The target is a DUF4242 domain-containing protein from a Chloroflexota bacterium. Its site combines strand edges, nonpolar loop residues and a helix, with charged side chains scattered among them.

Target sequence: MARFMCESYPIGIERNQLAATVDNAREIAAEMRAAGVLVNLLSSTFVPADDALFCVVEAPSDAEVISLGKRSGLQFAHVVEAFDVSTEAQTSRRE

Starting binder, an 83-residue minibinder: NKKKKEENKEENKEEIEKLKEMIQLLYQLQQKLLEEKQEIKKKKGGKSKEDIEKIRKLKEIMEALRSMMRALVRRIQELRKKQ

Computed backbone of the complex, before any changes:
């Protein structure tokens, strides 16, 4: 399993509509998992200054990520492998 | 002049829609290049030196497409700011 940073440009979409699109993408990911395709939408963050939506997706390869994007309507214009630099052993951040 | 301002707003709206169409075309091209890359990765017999170089060139083209899409998004932002 790897993590991917996925970049979309939802130009002209209101925040409520964007939230609904992301919720739909989570439902589609669940349908894909039920069919044996291991894909998880871990997070989504909209950056207004860039009109860019950044999604972190976990999957075995970028092929599953691309499929999620196509099925959900999240038009991923950029998909690259990524990792969380703030996580040392995926332990609590209480320190 | 209210009438001139309304005409400029309509022209900006038309330009924004044209820019969105260009972004969509670049996205479609990028998806086609991703498919070509995946076909090379599926080849039986492993990856030849030519296959590795083709994957490198596809990656370079896809990075250029991303840069072009970002420039179009910035242009849309500029047009919205003028309204």
């Amino acid at each position: 399993m790897a993590r991917f940073m996925c970049e979309s440009y939802p130009i002209g979409i209101e925040r409520n509509q964007l939230a609904a699109t992301v919720d739909n993408a989570r439902e589609i990911a669940a349908e894909m998992r039920a069919a044996g395709v291991l894909v998880n939408l871990l997070s989504s963050t909209f950056v207004p200054a860039d009109d860019a939506l950044f999604c972190v997706v976990e999957a075995p390869s970028d092929a599953e990520v691309i499929s999620l994007g196509k099925r959900s309507g999240l038009q991923f214009a950029h998909v690259v492998e990524a990792f969380d630099v703030s996580t040392e052993a995926q332990t609590s951040r209480r320190e | 002049n209210k009438k001139k301002k309304e005409e400029n707003k309509e022209e900006n709206k038309e330009e924004i829609e044209k820019l969105k169409e260009m972004i969509q075309l670049l996205y479609q091209l990028q998806q086609k290049l991703l498919e070509e890359k995946q076909e090379i990765k599926k080849k039986k017999g492993g990856k030849s030196k030519e296959d590795i170089e083709k994957i490198r060139k596809l990656k370079e083209i896809m990075e250029a497409l991303r840069s072009m899409m970002r420039a179009l998004v910035r242009r849309i932002q500029e047009l919205r700011k003028k309204q």

The binder's first helix runs past target Ile11, Gln75, Lys70, Ile66 and Asp62, while its second faces target Glu7, Tyr9, His78 and Asp51. Every gain, loss and tie reported here, like every structure, is a computational estimate rather than a measurement.

## Design 1: Tyr27Gln, Gln30Thr

With Tyr27Gln and Gln30Thr in the first helix, the design ranks better than the start. Tyr27 lies against target Gln75 and Phe76; glutamine gives up Phe76 but hydrogen-bonds to the Gln75 backbone. Thr30 replaces a hydrogen bond to the target's Ala77 backbone with close packing. Elsewhere, binder Glu63 gains a hydrogen bond to target His78, and binder Gln24 loses one to Gln75. The substitutions share the credit and enter the running best together.

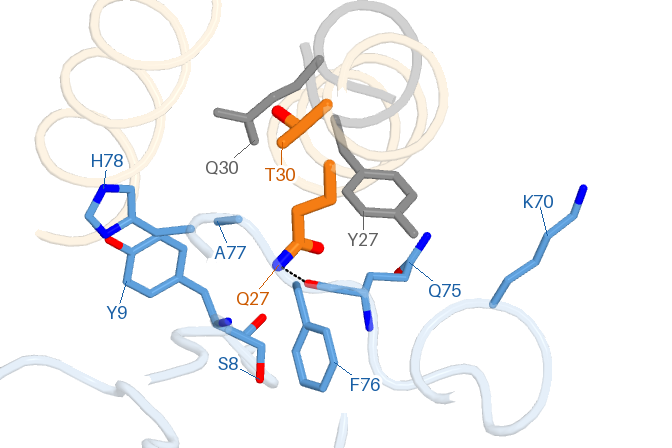
Tyr27Gln and Gln30Thr near target Gln75, Phe76 and Ala77, with old side chains gray, new ones orange and target residues blue. In every panel, a dashed line is a polar contact in that particular model; the text goes by what most predictions agree on, which may be fewer bonds.

## Design 2: Gln31Asp, Arg66Ser

Gln31Asp and Arg66Ser, one in each helix, rank far worse than the running best. Gln31 hydrogen-bonds to the backbone of target Ile66, while Arg66 forms a salt bridge with target Glu7 and rests against His78. Both replacements are shorter and may fall short of these partners, but no reliable complex is predicted.

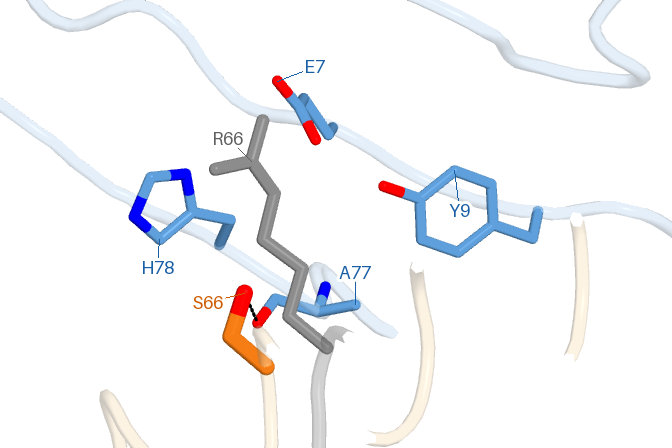
Arg66Ser near target Glu7 and His78.

## Design 3: Gln38Met, Arg70Met

Methionine at binder positions 38 and 70 is predicted to bind worse. Gln38, in the first helix, hydrogen-bonds to target Asp62; Arg70, in the second, pairs with target Glu7 and lies against Tyr9. Methionine offers length without comparable polar bonding, although the uncertain pose leaves the cause open.

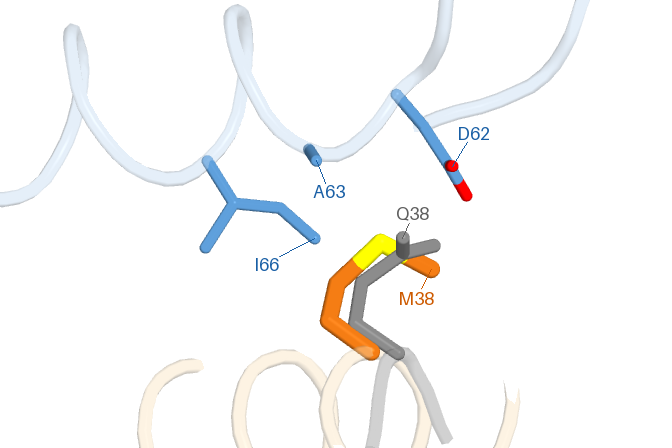
Gln38Met near target Asp62, Ala63 and Ile66.

## Design 4: Arg70Tyr

On its own, Arg70Tyr ranks worse. The salt bridge to target Glu7 disappears, and the ring only grazes Tyr9 and Asp50. Binder Gln27 also shifts its backbone hydrogen bond from target Gln75 to Tyr9. A rigid ring seems less able than a flexible polar chain to engage both Glu7 and Tyr9.

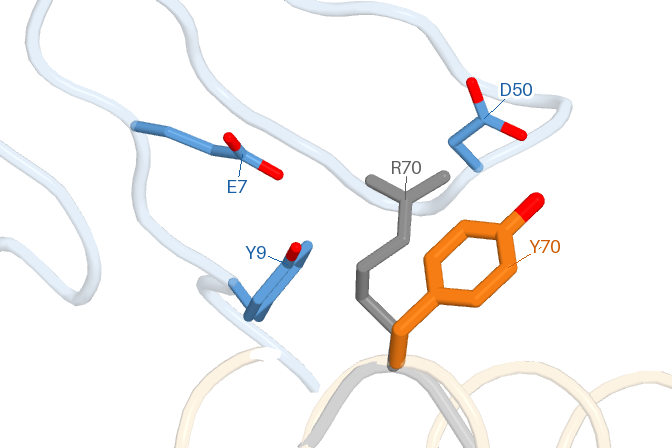
Arg70Tyr beside target Glu7, Tyr9 and Asp50.

## Design 5: Glu35Gln, Arg70Lys

The conservative pair Glu35Gln and Arg70Lys also ranks worse. The first removes the charge that pairs binder Glu35 with target Lys70; the second keeps a positive charge for target Glu7 but shortens its reach. Either could matter, and the binder's placement is too doubtful to say which.

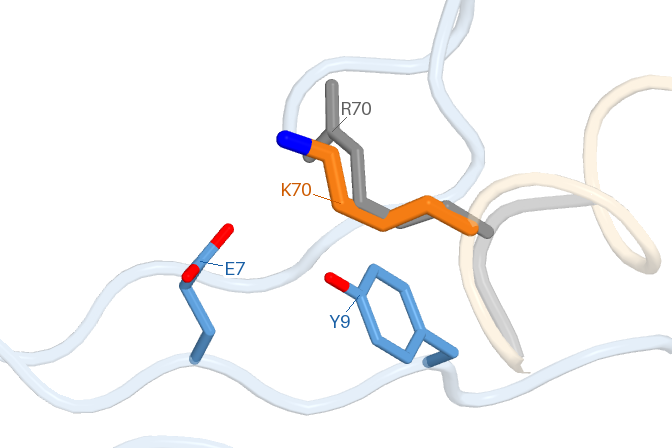
Arg70Lys near target Glu7 and Tyr9.

## Design 6: Lys20Arg, Arg66Gly

Predicted binding is far worse with Lys20Arg and Arg66Gly. Lys20, in the first helix, leans on target Ile11, as arginine plausibly could. Glycine, however, has no side chain for target Glu7 or His78 and tends to destabilize helices. It is the likelier cause, though no dependable pose emerges.

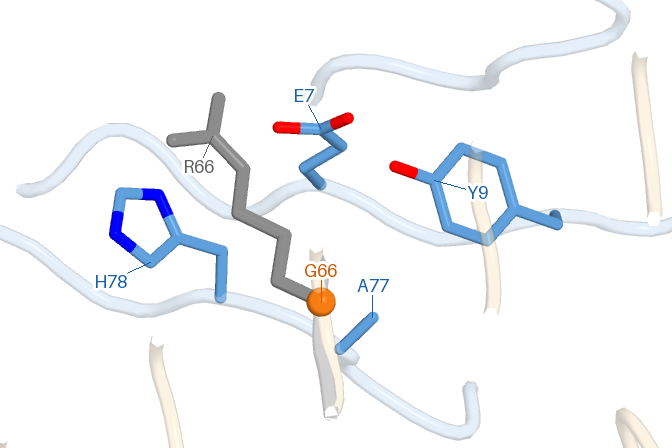
Arg66Gly near target Glu7 and His78, with the variant laid onto the earlier design's pose.

## Design 7: Glu63Arg

Glu63Arg, a charge reversal in the second helix, ranks worse. Glutamate hydrogen-bonds to target His78, whereas arginine finds no lasting partner. The histidine appears to suit a hydrogen-bond acceptor here, a role arginine cannot fill.

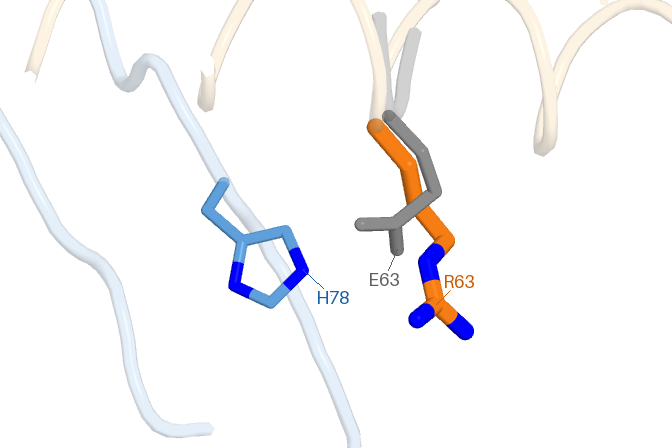
Glu63Arg near target His78.

## Design 8: Ile23Ala, Lys41Arg

Combining Ile23Ala and Lys41Arg in the first helix gives a design that ranks far worse. Ile23 only brushes target Ile11, and Lys41 forms a salt bridge with target Asp62 that arginine could in principle keep. These contacts do not explain so large a drop, and the new arrangement is uncertain.

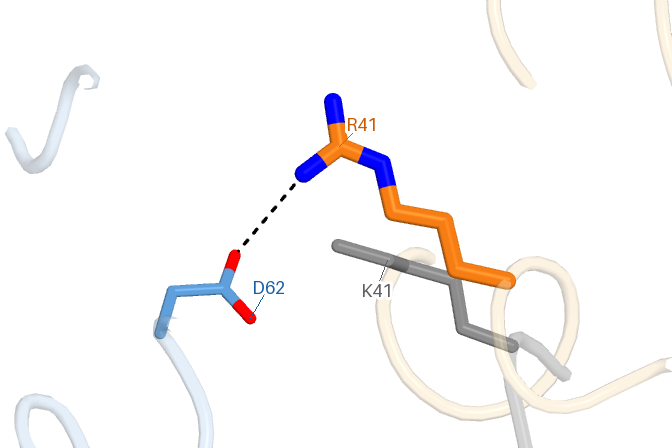
Lys41Arg near target Asp62.

## Design 9: Glu35Ala

Glu35Ala alone is predicted to bind far worse. It removes the first helix's carboxylate partner for target Lys70, and the binder can no longer be placed reliably. Because alanine suits helices well, the lost salt bridge is a more plausible cause than damage to the fold.

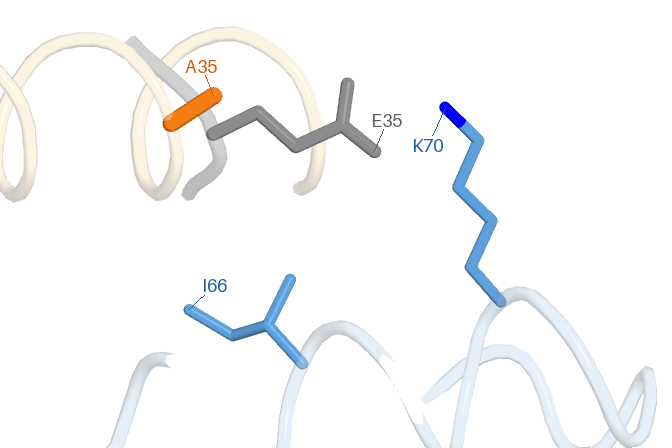
Glu35Ala near target Ile66 and Lys70.

## Design 10: Gln31Arg, Lys37Arg, Arg70His

Together, Gln31Arg, Lys37Arg and Arg70His rank far worse. Arg31 would bring a positive charge beside target Lys70, Arg37 alters a first-helix salt-bridge partner of target Asp62, and the short, mostly neutral His70 is a poor substitute for arginine opposite target Glu7. With no trustworthy complex, these remain possibilities.

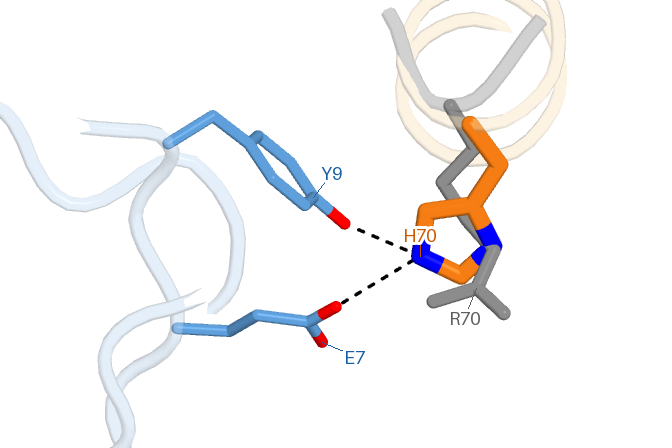
Arg70His near target Glu7 and Tyr9.

## Design 11: Gln38Phe, Arg80Ile

The design with Gln38Phe and Arg80Ile ranks worse. Gln38 meets target Asp62, Ala63 and Ile66, but phenylalanine keeps only Ala63. Ile80, near the end of the second helix, loses arginine's salt bridge to target Asp51 and gains nothing. Binder Lys41 also parts from Asp62. Binder Arg70 picks up target Asp50, apparently too little to offset these losses.

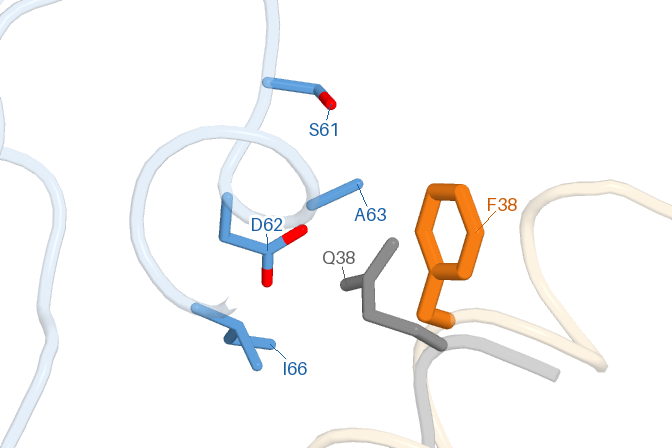
Gln38Phe beside target Asp62, Ala63 and Ile66.

## Design 12: Leu34Phe, Gln77Asn

Leu34Phe with Gln77Asn ranks far worse. Leu34, in the first helix, sits against target Ile66; Gln77, in the second, hydrogen-bonds to target Asp51 and the Ala49 backbone. Phenylalanine adds bulk, while asparagine pulls the amide back by one carbon, perhaps out of reach. The pose is too uncertain to distinguish these effects.

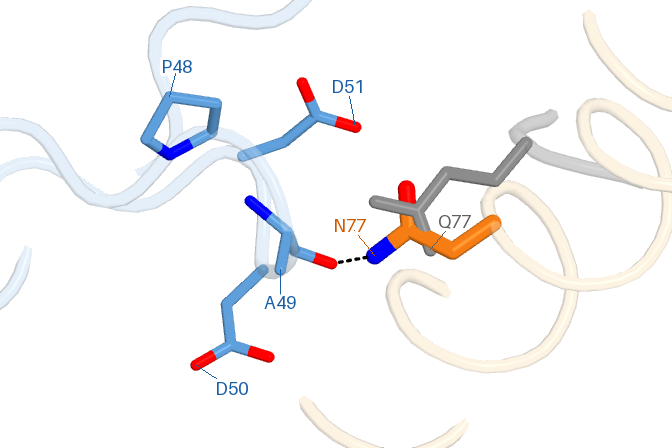
Gln77Asn near target Ala49 and Asp51.

## Design 13: Gln31Met, Lys47Leu, Arg66Ile

Predicted binding is worse with Gln31Met, Lys47Leu and Arg66Ile. Methionine gives up Gln31's hydrogen bond to the backbone of target Ile66, and Lys47 lies in a binder loop with no persistent target contact. Isoleucine at binder position 66 cannot pair with target Glu7. No convincing complex results, and no single substitution can be blamed.

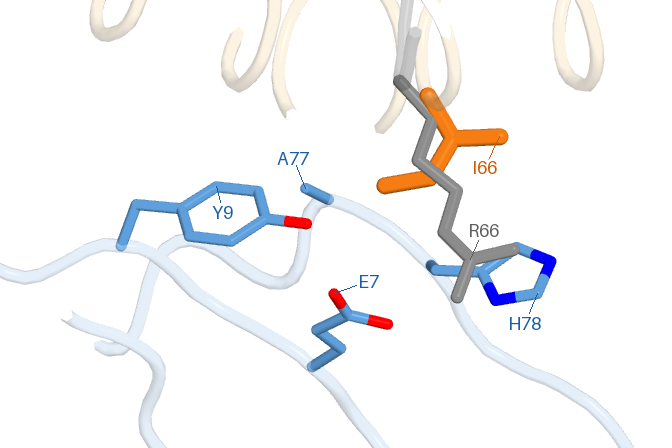
Arg66Ile near target Glu7 and His78.

## Design 14: Gln27Phe, Arg66Phe

Placing phenylalanine at binder positions 27 and 66 ranks far worse. The rings can reproduce neither Gln27's hydrogen bond to the target's Gln75 backbone nor Arg66's salt bridge to target Glu7. Their placement is unreliable, but every design lacking Arg66 has fared poorly, always alongside other changes.

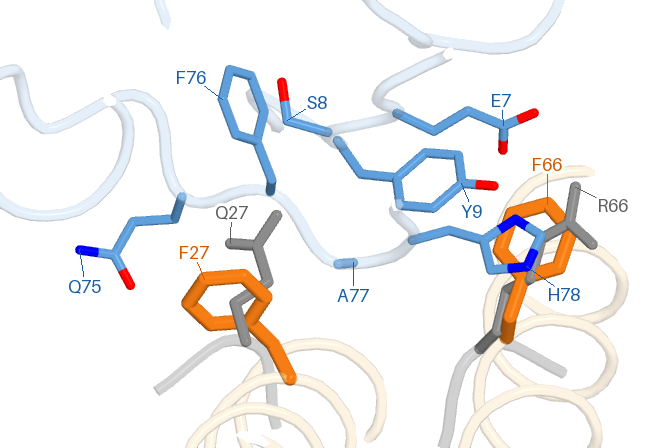
Arg66Phe and Gln27Phe near target Glu7, Gln75, Phe76 and His78.

## Design 15: Leu34Phe, Arg70Gln

Paired with Arg70Gln, Leu34Phe ranks about the same as the running best and is not carried forward. Phe34 keeps target Ile66 and adds Val79. Gln70 replaces the salt bridge with hydrogen bonds to target Glu7 and Tyr9, still lying against the tyrosine, while binder Gln27 loses its bond to Gln75. Suitable polar contacts may therefore stand in for charge at position 70. That Phe34 is tolerated here also casts suspicion on Asn77 in design 12.

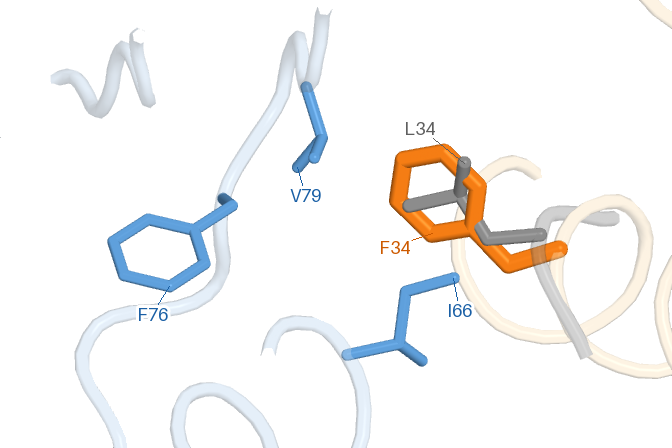
Leu34Phe beside target Ile66, Phe76 and Val79.

## Design 16: Gln31Met

By itself, Gln31Met ranks better and becomes the running best. Glutamine touches target Lys70 and hydrogen-bonds to the Ile66 backbone; methionine instead nestles among target Ile66, Gly69, Lys70, Gln75 and Phe76. Its flexible nonpolar chain appears to fill this hollow well enough to outweigh the lost bond. Binder Leu34 now reaches target Val79, and binder Gln27 moves its backbone bond to target Tyr9. The loss in design 13 thus probably stems from the accompanying substitutions.

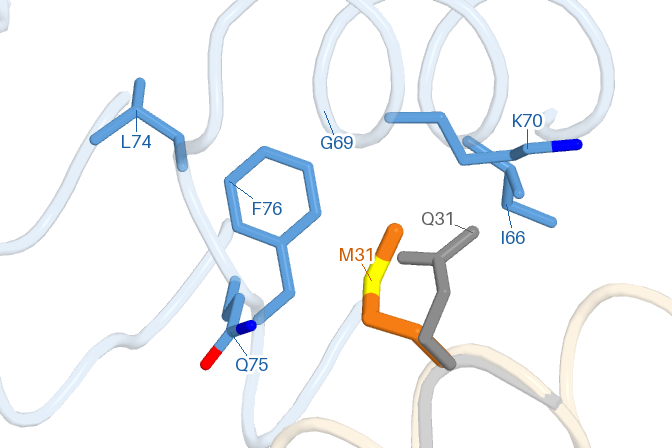
Gln31Met among target Ile66, Gly69, Lys70, Gln75 and Phe76.

## Design 17: Lys32Asp, Ile76Val

Lys32Asp and Ile76Val are predicted to bind better, and both are kept. Lys32, in the first helix, has no regular partner, whereas aspartate forms a salt bridge with target Lys70. In the second helix, the smaller Val76 loosens contact with target Ile11, which binder Val73 now meets. Binder Gln28 gains a hydrogen bond to target Gln75. The new charge pair is an attractive explanation, but is not tested alone.

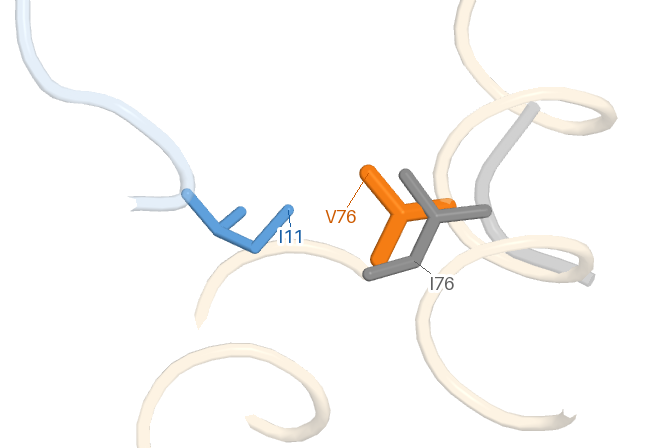
Ile76Val beside target Ile11.

## Design 18: Lys20Glu, Gln28Ala, Gln38Val

With Lys20Glu, Gln28Ala and Gln38Val, all in the first helix, the design ranks better and takes over as the running best. Glu20 keeps target Ile11 and adds Gly12. Ala28 surrenders the hydrogen bond to target Gln75. Val38 loses the bond to target Asp62 and contact with Ile66, but stays against Asp62 and Ala63. Binder Ile23 and Arg80 close in on Ile11 as Val73 leaves it. Repacking around that loop may help, though the contacts do not clearly explain the gain.

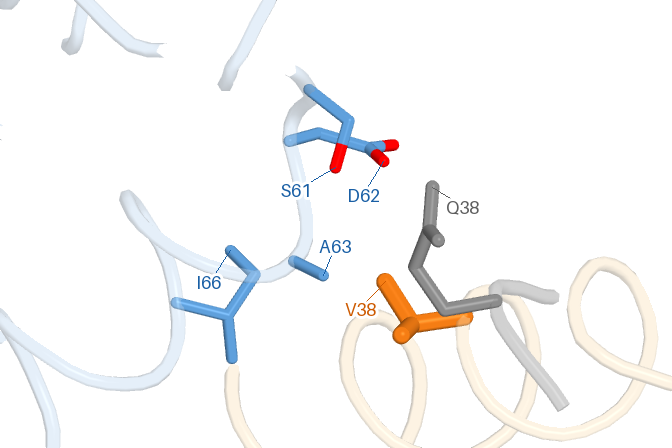
Gln38Val beside target Asp62, Ala63 and Ile66.

## Design 19: Leu34Met

Leu34Met leaves the ranking essentially unchanged, so leucine stays. Methionine preserves the contacts with target Ile66 and Val79 and adds His78. This patch seems to accept several large nonpolar side chains without rewarding extra reach.

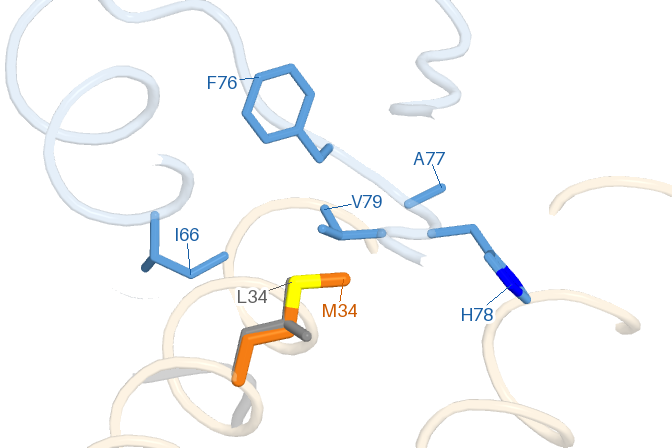
Leu34Met beside target Ile66, His78 and Val79.

## What the target asks of a binder

Design 18 is the best overall, ranking far better than the start with a confidently predicted interface. It carries Lys20Glu, Tyr27Gln, Gln28Ala, Gln30Thr, Gln31Met, Lys32Asp, Gln38Val and Ile76Val.

Final binder: NKKKKEENKEENKEEIEKLEEMIQLLQALTMDLLEEKVEIKKKKGGKSKEDIEKIRKLKEIMEALRSMMRALVRRVQELRKKQ

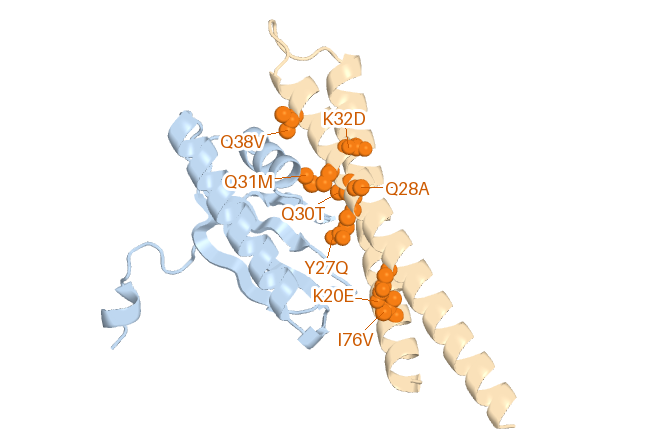
The final complex, with the target pale blue, the binder pale orange and side chains that differ from the start as orange spheres.

Along the first helix, the predictions favor methionine at 31 in the hollow beside target Phe76, a large nonpolar residue at 34 against Ile66 and Val79, and acidic side chains facing target Lys70, above all Glu35, joined by Asp32. Binder Gln27 hydrogen-bonds to the target backbone, compact Thr30 and Val38 lie against target Ala77 and Ala63, and Lys41 pairs with Asp62.

Along the second helix, they favor long polar side chains: Arg66 for target Glu7 and His78, arginine or perhaps glutamine at 70 beside Tyr9, and Gln77 and Arg80 for Asp51. Binder Met69 and Val73 cover target Tyr9, while Glu20, Ile23 and Val76 gather around Ile11.

The single substitutions argue against alanine at 35, arginine at 63 and tyrosine at 70. Less directly, the combined ones caution against replacing Arg66, shortening Gln77, or putting a charge at 31 or a bulky ring at 38.